# Nanobody substitutions against a DprA winged helix domain

An arginine projects from a loop just ahead of a helix, placing a positive charge beside a largely nonpolar patch. This is the binding site considered here, on the DprA winged helix domain-containing protein of Luteitalea sp. TBR-22, and the binder is a 126-residue nanobody. All structures and binding effects described below are predicted by computation, and none has been measured.

Target sequence: MAFRLLLSGGMNQRAHPSFNRPEALQRVVGEYLEMPGLSLSASQAARLWHLDARQCEQLLEVLVDRHFLHRTSRGLYVRPSQH

Starting nanobody: EVQLVESGGGLVQAGDSLRLSCTASGRTSSIFYMAWFRQAPGKEREFVSVIDWSDGSTDYADSVRGRFSISADSAKNTVYLQMNSLKPEDTAVYYCAVITLELLIKHAGRGLEFHWGQGTQVTVSS

Backbone model:
Amino acid sequence: MAFRLLLSGGMNQRAHPSFNRPEALQRVVGEYLEMPGLSLSASQAARLWHLDARQCEQLLEVLVDRHFLHRTSRGLYVRPSQH
Amino acid sequence: EVQLVESGGGLVQAGDSLRLSCTASGRTSSIFYMAWFRQAPGKEREFVSVIDWSDGSTDYADSVRGRFSISADSAKNTVYLQMNSLKPEDTAVYYCAVITLELLIKHAGRGLEFHWGQGTQVTVSS
């Protein structure tokens, strides 16, 4: 349930809500690296990681734009295949 | 890798304005955030301002909010810090910093890491 917090280190001590965005990005990247087969919709990810739904979708889309994630036709965010 | 070059520091009087620049080169396509930090003598490096490279949203430390403004020219891979109404307590070395996809992957699970520039000195005399 909450075992991801150890990997995020400093997220639970944030003083500035908007400055939390880089920490949230680090957290999401770490989750997908730890679980490469992870497949989540934006709403599933927001519930799983207890993130604001709009901010979570924005983070996932940024990771798609940078080619870290791929958004499937069904709206799921996954790591692209490695060749 | 990303290289960062800061410029625009100097000696000014209290109440003056100054504009810092930081240009990124190298593998710049993976930049997520660019930020300014500062370090005064005998103090820890502290956050000043950040800009999200994807949507242009910004944030500021409370001590500079309303006086400093961060902006970007993405075509030039350059971020600016406009510093108005400078005070002697703003005296510090100002560091440009960047978060890239490579850094996020390399340091996953180890907390947030920045790539740092060399810094530019800002001195505000009373």

Residues are numbered sequentially along each chain, not by an antibody scheme. In the starting model, the arginine, target Arg21, forms salt bridges with Asp52 and Asp55 of the nanobody's CDR2. CDR1 lies against target Arg21, Pro22, Leu25, Val62, Leu63 and Arg66, while CDR3 covers the helix from Pro22 to Leu33 and reaches Phe68. Every substitution is made in the nanobody, and each variant is compared with the template, the best design up to that point.

## Asp52Ser/Leu101Asn

Asp52 in CDR2 pairs with target Arg21, and Leu101 in CDR3 rests on target Phe68. Replacing them with serine and asparagine is predicted to be deleterious. The variant has no reliably modelled binding mode. Either the lost charge or the polar amide beside an aromatic ring could be responsible.

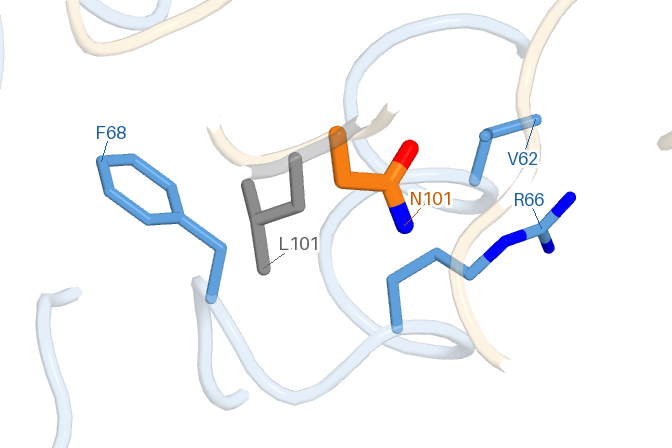
Leu101Asn, overlaid on the template's pose near target Val62, Arg66 and Phe68, with the old side chain gray, the new one orange and target residues blue. The close-ups each come from a single predicted structure, whose polar contacts are dashed; a bond that most other predictions lack is treated as absent in the text.

## Leu112Ala

Leu112 in CDR3 lies against target Pro22 and Gln26. With alanine in its place, the nanobody is less likely to bind, by the model. Its position on the target becomes uncertain, which suggests that a methyl group is too short to cover this part of the helix.

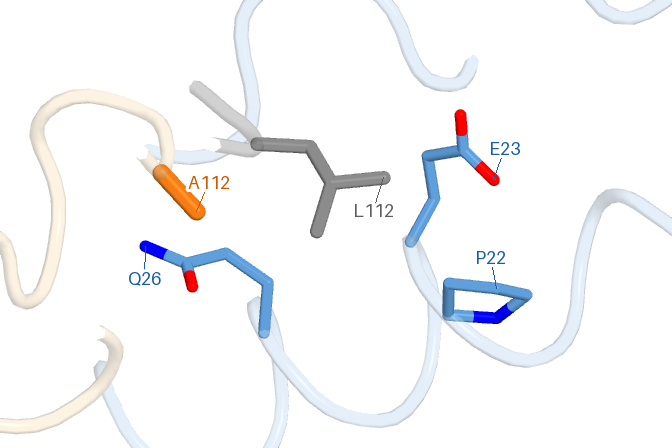
Leu112Ala, overlaid on the template's pose beside target Pro22, Glu23 and Gln26.

## Ile31Asp/Leu104Trp

Ile31 in CDR1 makes a backbone hydrogen bond with target Arg66, and Leu104 in CDR3 sits against target Leu25, Gln26 and Val29. The pair of substitutions is expected to reduce affinity. No dependable complex emerges. Tryptophan may be too bulky for the helix surface, although the new aspartate could also be at fault.

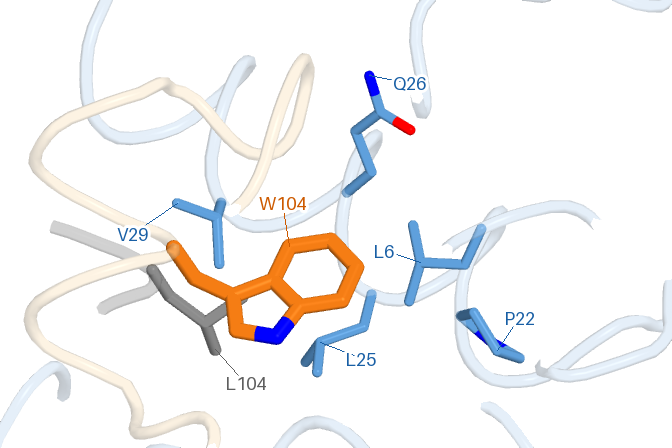
Leu104Trp with target Leu6, Pro22, Leu25, Gln26 and Val29.

## Phe32Tyr/Ser54Asp

Phe32 in CDR1 contacts target Leu25, Val62, Leu63 and Arg66, while Ser54 in CDR2 only grazes Val62 and Arg66. This variant is predicted to be deleterious, and its docking is unresolved. Both substitutions add polarity near a mostly hydrophobic patch, where shedding water may be costly.

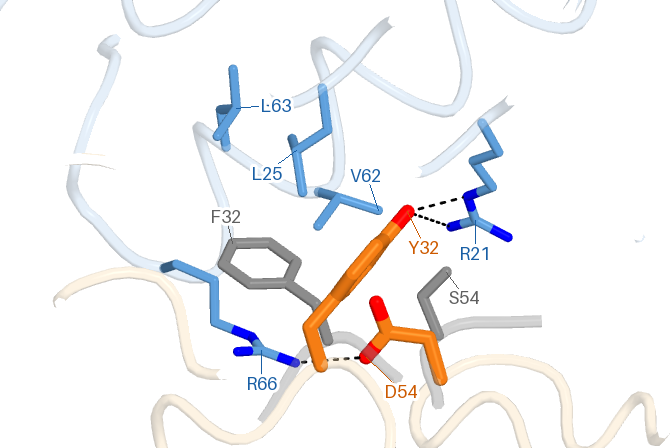
Phe32Tyr/Ser54Asp with target Arg21, Leu25, Val62, Leu63 and Arg66.

## Tyr33Trp

Tyr33 in CDR1 leans on target Arg21 and Pro22. Tryptophan here is expected to reduce affinity. The model cannot place the variant with confidence, so aromatic character alone seems insufficient. The shape of the tyrosine ring or its hydroxyl may matter.

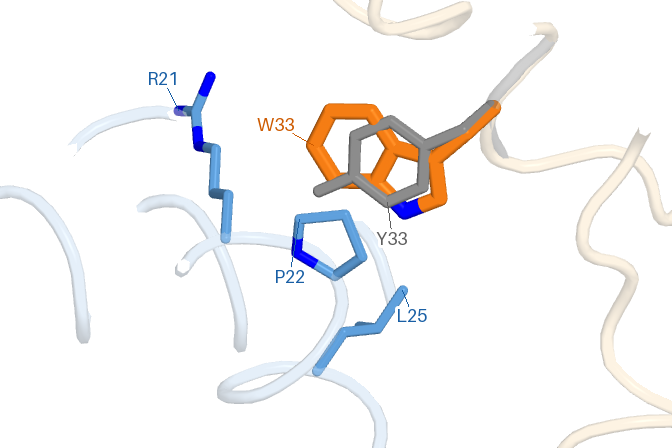
Tyr33Trp, overlaid on the template's pose next to target Arg21, Pro22 and Leu25.

## Phe32Ile/Asp55Arg

Phe32 occupies the target patch around Leu25 and Val62, and Asp55 pairs with target Arg21. By the model, the doubly substituted nanobody is less likely to bind. It finds no well-defined orientation. Arginine would repel Arg21 in the starting pose, and the β-branched isoleucine may fit poorly, but these effects cannot be separated.

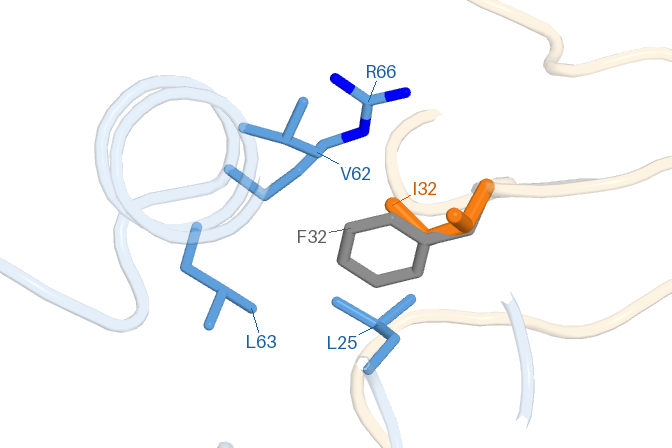
Phe32Ile, overlaid on the template's pose among target Leu25, Val62, Leu63 and Arg66.

## Ile105Tyr

Ile105 in CDR3 meets target Leu33 and Phe68. A tyrosine at this position is predicted to be deleterious. No trustworthy interface is obtained, perhaps because a long, polar-tipped ring cannot settle where the compact aliphatic side chain does.

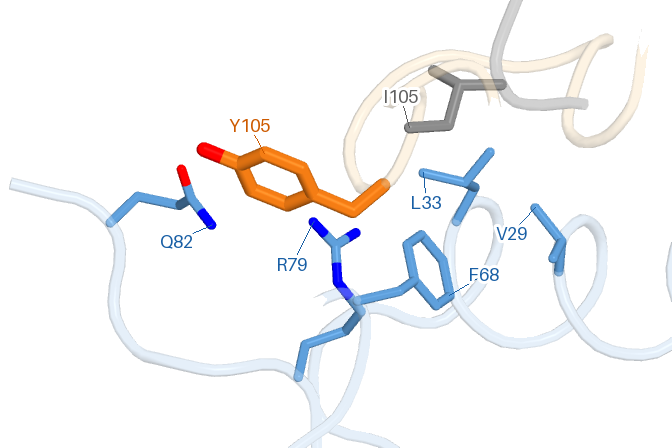
Ile105Tyr, overlaid on the template's pose near target Val29, Leu33, Phe68, Arg79 and Gln82.

## Ser30Asp/Leu112Asp

Ser30 in CDR1 brushes target Arg66, and Leu112 covers target Pro22 and Gln26. Aspartate at both positions is expected to reduce affinity, and leaves the binding geometry in doubt. Like alanine, aspartate removes nonpolar bulk from position 112, and it also brings negative charge near target Glu23. A contribution from Ser30Asp is not excluded.

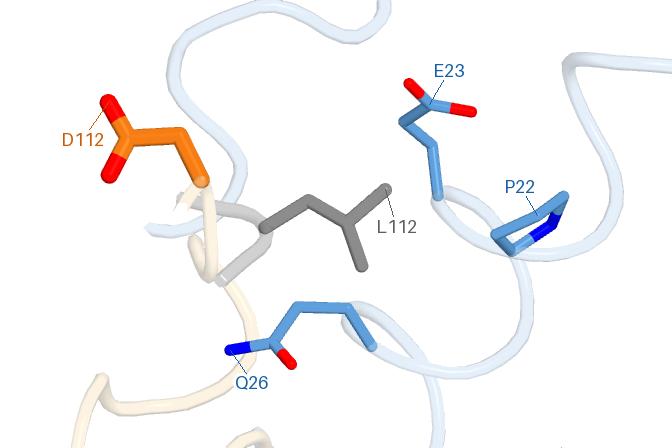
Leu112Asp, overlaid on the template's pose beside target Pro22, Glu23 and Gln26.

## Tyr33Glu/Gly111Glu

Tyr33 contacts target Arg21 and Pro22, whereas Gly111 in CDR3 has only a glancing contact with target Gln26. The variant is less likely to bind, by the model, and has no convincing pose. Any attraction to Arg21 apparently fails to offset the loss of the ring, of the glycine's flexibility, or of both.

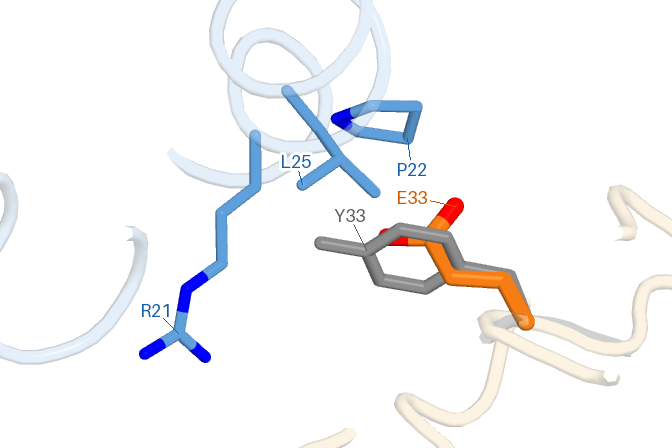
Tyr33Glu, overlaid on the template's pose next to target Arg21, Pro22 and Leu25.

## Val50Ala/Leu104Met

Val50 in CDR2 has no persistent contact with the target, and Leu104 lies on target Leu25, Gln26 and Val29. Together the substitutions are expected to enhance affinity, and the variant becomes the template.

The nanobody shifts, bringing Ala50 against target Phe19 and drawing Phe32 away from target Leu63. Met104 keeps the leucine's contacts, reaches target Pro22 and makes a backbone hydrogen bond with Gln26. A flexible, unbranched side chain may follow the helix better than leucine or tryptophan, though neither substitution is tested alone.

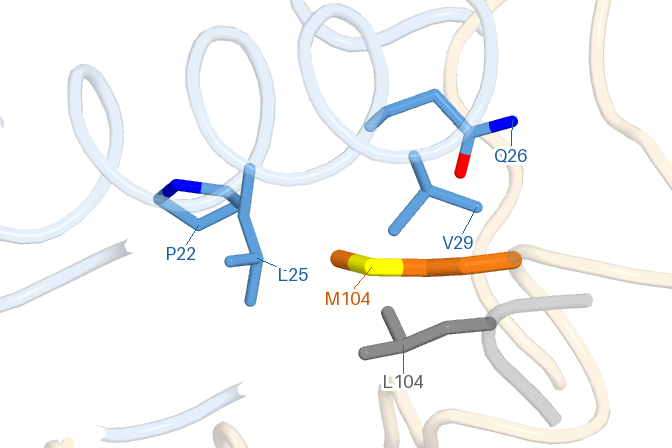
Leu104Met against target Pro22, Leu25, Gln26 and Val29.

## Ala50Val/Gly109Asp

Ala50 now touches target Phe19, and Gly109 in CDR3 skims target Gln26. Restoring the valine while adding the aspartate is predicted to be beneficial, and both substitutions enter the template.

The pose moves again. Val50 stays on Phe19, and Asp109 has no lasting target contact. Tyr33 gains a hydrogen bond to the backbone of target Asn20, while Asp52 and Asp55 lose their salt bridges with Arg21. Valine may cover the Phe19 ring more fully, or Asp109 may act through the conformation of CDR3. In either case, the prediction improves without the Arg21 ion pairs.

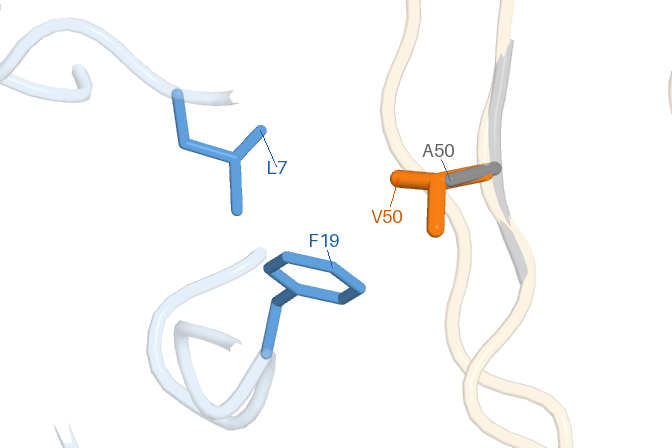
Ala50Val near target Leu7 and Phe19, with the previous nanobody superposed on the new pose.

## Phe32Leu

In the current template, Phe32 contacts target Leu25, Val62 and Arg66. Leucine is expected to enhance affinity by a large margin, and it is carried forward.

Leu32 retains Leu25 and Arg66 but gives up Val62, and framework Arg45 gains a contact with target Met1. These contacts do not readily explain so large an effect. A smaller hydrophobic side chain may let the rest of the interface seat more comfortably. The earlier isoleucine and tyrosine came with other substitutions and on a different template, so they are not direct comparisons.

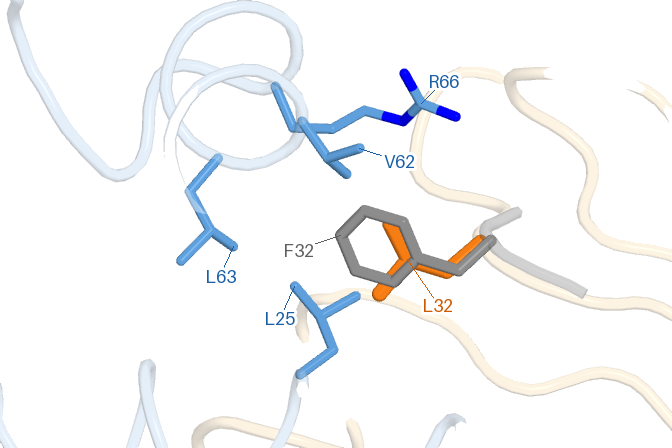
Phe32Leu with target Leu25, Val62, Leu63 and Arg66.

## Leu103Thr/Phe114Tyr

Both positions are in CDR3, where Leu103 makes no consistent target contact and Phe114 rests on target Phe3. The combination is predicted to be neutral, so the template is kept. The pose shifts, neither new side chain holds onto the target, and Arg45 leaves target Met1. The lost contacts appear to be peripheral.

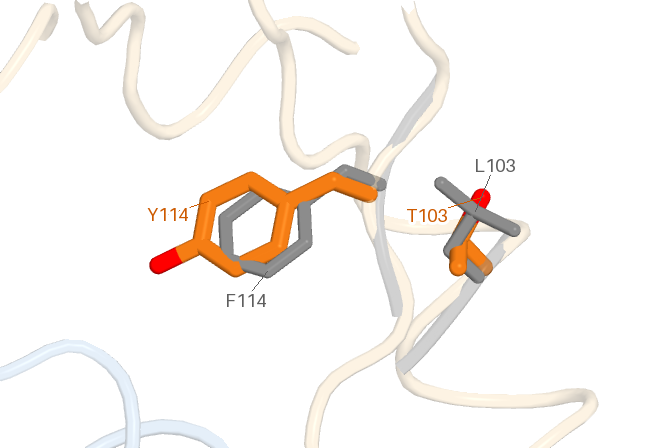
Leu103Thr/Phe114Tyr, with the template superposed on the new pose and no target residue near enough to draw.

## Leu103Thr

Here Leu103, which stays clear of the target, is replaced alone. By the model, the variant is about as likely to bind as the template, and it is not adopted. Thr103 also stays clear, which probably explains the tolerance. Elsewhere, Phe114 picks up target Leu6 and Arg45 again loses target Met1.

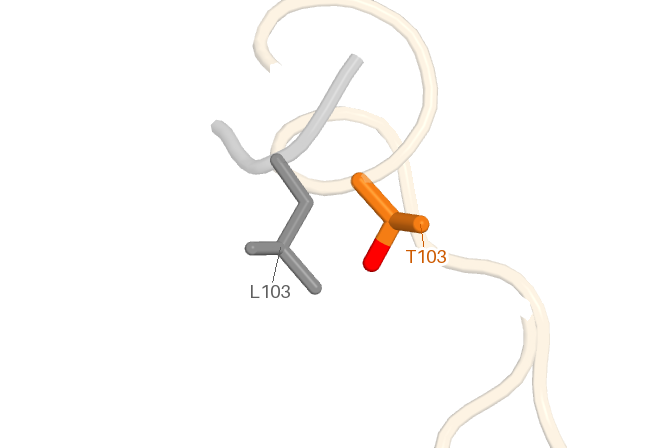
Leu103Thr, with no target residue within drawing distance.

## Tyr33Leu/Val50His

Tyr33 contacts target Phe19 and Pro22 and hydrogen bonds to the Asn20 backbone, while Val50 also lies on Phe19. This variant is predicted to be strongly deleterious.

In a shifted pose, Leu33 keeps only Phe19. His50 contacts target Ser18 and Phe19 and hydrogen bonds to the Ser18 backbone. Nanobody Phe47 gains Phe19, but Ser57 and Asp59 lose it, and Arg45 loses target Met1. Target Arg21 regains its salt bridge with Asp52 and hydrogen bonds to Ser54. The added polar contacts seem a poor exchange for the tyrosine's interactions and the original packing around Phe19, although either substitution could drive the loss.

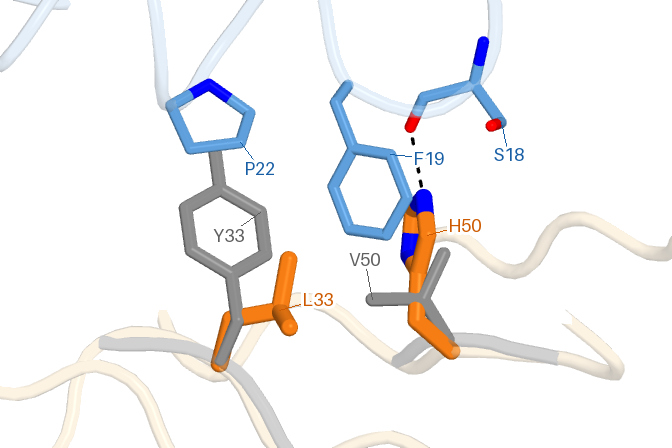
Tyr33Leu/Val50His near target Ser18, Phe19 and Pro22, with the template superposed on the new pose.

## Tyr33Phe/Met104Leu

Tyr33 links target Phe19, Asn20 and Pro22, and Met104 spans target Pro22, Leu25 and Gln26. Removing the hydroxyl and restoring the leucine is expected to reduce affinity sharply.

Phe33 cannot make the side-chain hydrogen bond to Asn20, and it lies on Arg21 and Pro22 as the nanobody shifts. Leu104 no longer reaches Pro22. The Asp52 and Asp55 salt bridges with Arg21 return, while Ser57, Ile105 and Arg45 lose target Phe19, Leu33 and Met1, respectively. The interface resembles the starting one, suggesting that the hydroxyl, the methionine or both stabilize the template's pose.

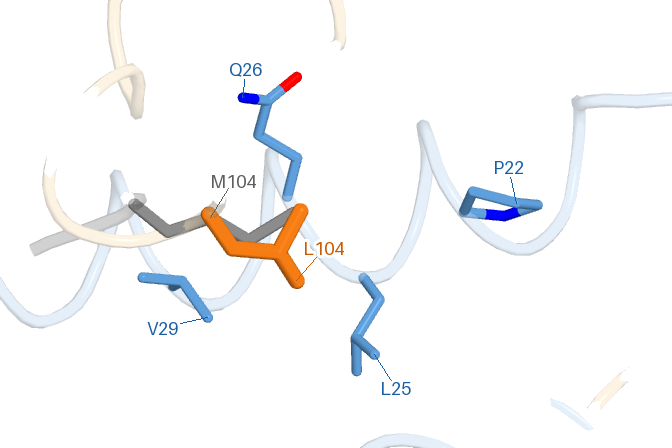
Met104Leu against target Pro22, Leu25, Gln26 and Val29.

## Asp59Tyr/Phe114Tyr

Asp59 in CDR2 borders target Phe19, and Phe114 touches target Phe3. The double substitution is predicted to be neutral, and the template stands. Tyr59 keeps the Phe19 contact in a shifted pose, Tyr114 again disengages, and Arg45 loses target Met1. An extra ring beside Phe19 brings no evident gain, though opposing effects of the substitutions could cancel.

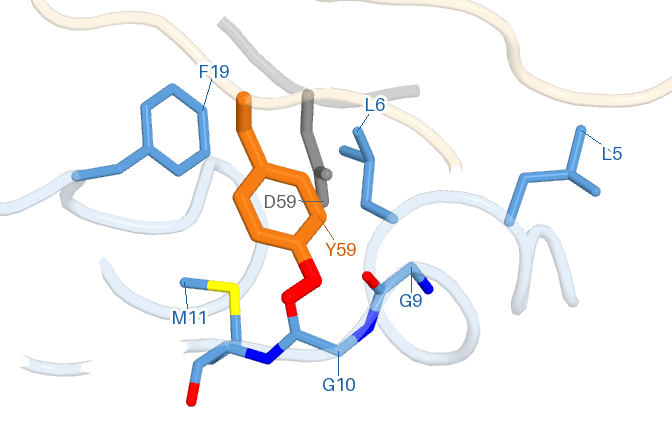
Asp59Tyr with target Leu5, Leu6, Gly9, Gly10, Met11 and Phe19.

## The final design and what the target favors

The best design overall carries Phe32Leu/Leu104Met/Gly109Asp, with Val50 back to its original identity. Its interface is confidently modelled, and it is predicted to bind far better than the starting nanobody.

Final nanobody: EVQLVESGGGLVQAGDSLRLSCTASGRTSSILYMAWFRQAPGKEREFVSVIDWSDGSTDYADSVRGRFSISADSAKNTVYLQMNSLKPEDTAVYYCAVITLELMIKHADRGLEFHWGQGTQVTVSS

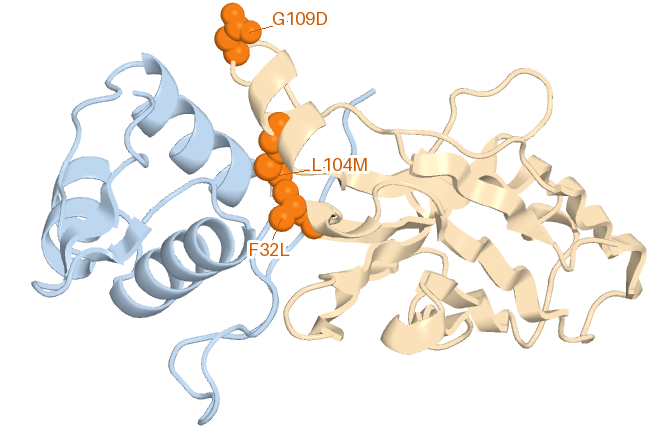
The final complex, with the target pale blue, the nanobody pale orange and the side chains that differ from the start as orange spheres.

The predictions favor a mainly hydrophobic interface supported by hydrogen bonds involving backbone atoms. Target Phe19 is surrounded by nanobody Tyr33, Val50, Asp52, Ser57 and Asp59, with Tyr33 and Ser57 bonding to the backbone of target Asn20 and Ser18. Tyrosine is the preferred residue at position 33, since every variant replacing it fares worse, although only tryptophan is tested alone. Leucine at position 32, against target Leu25 and Arg66, gives the clearest single gain.

Along the target helix and Phe68, the models favor aliphatic CDR3 side chains: Leu101, a flexible Met104, a compact Ile105 and a full-length Leu112. Nanobody His107 and Leu112 make backbone hydrogen bonds with target Gln26, as Ile31 does with Arg66. Framework Phe37 and Phe47 help cover target Phe3. Position 103, the Phe114 contact with Phe3 and the Arg45 contact with Met1 appear to matter little.

The predictions argue against shortening or charging position 112 and against large rings at position 105. With less certainty, they disfavor tryptophan at 104, histidine at 50 and asparagine at 101. They also give no reason to pursue salt bridges with target Arg21 at the expense of the Phe19 loop, because those bridges are absent from the best design and reappear in variants predicted to bind much more weakly.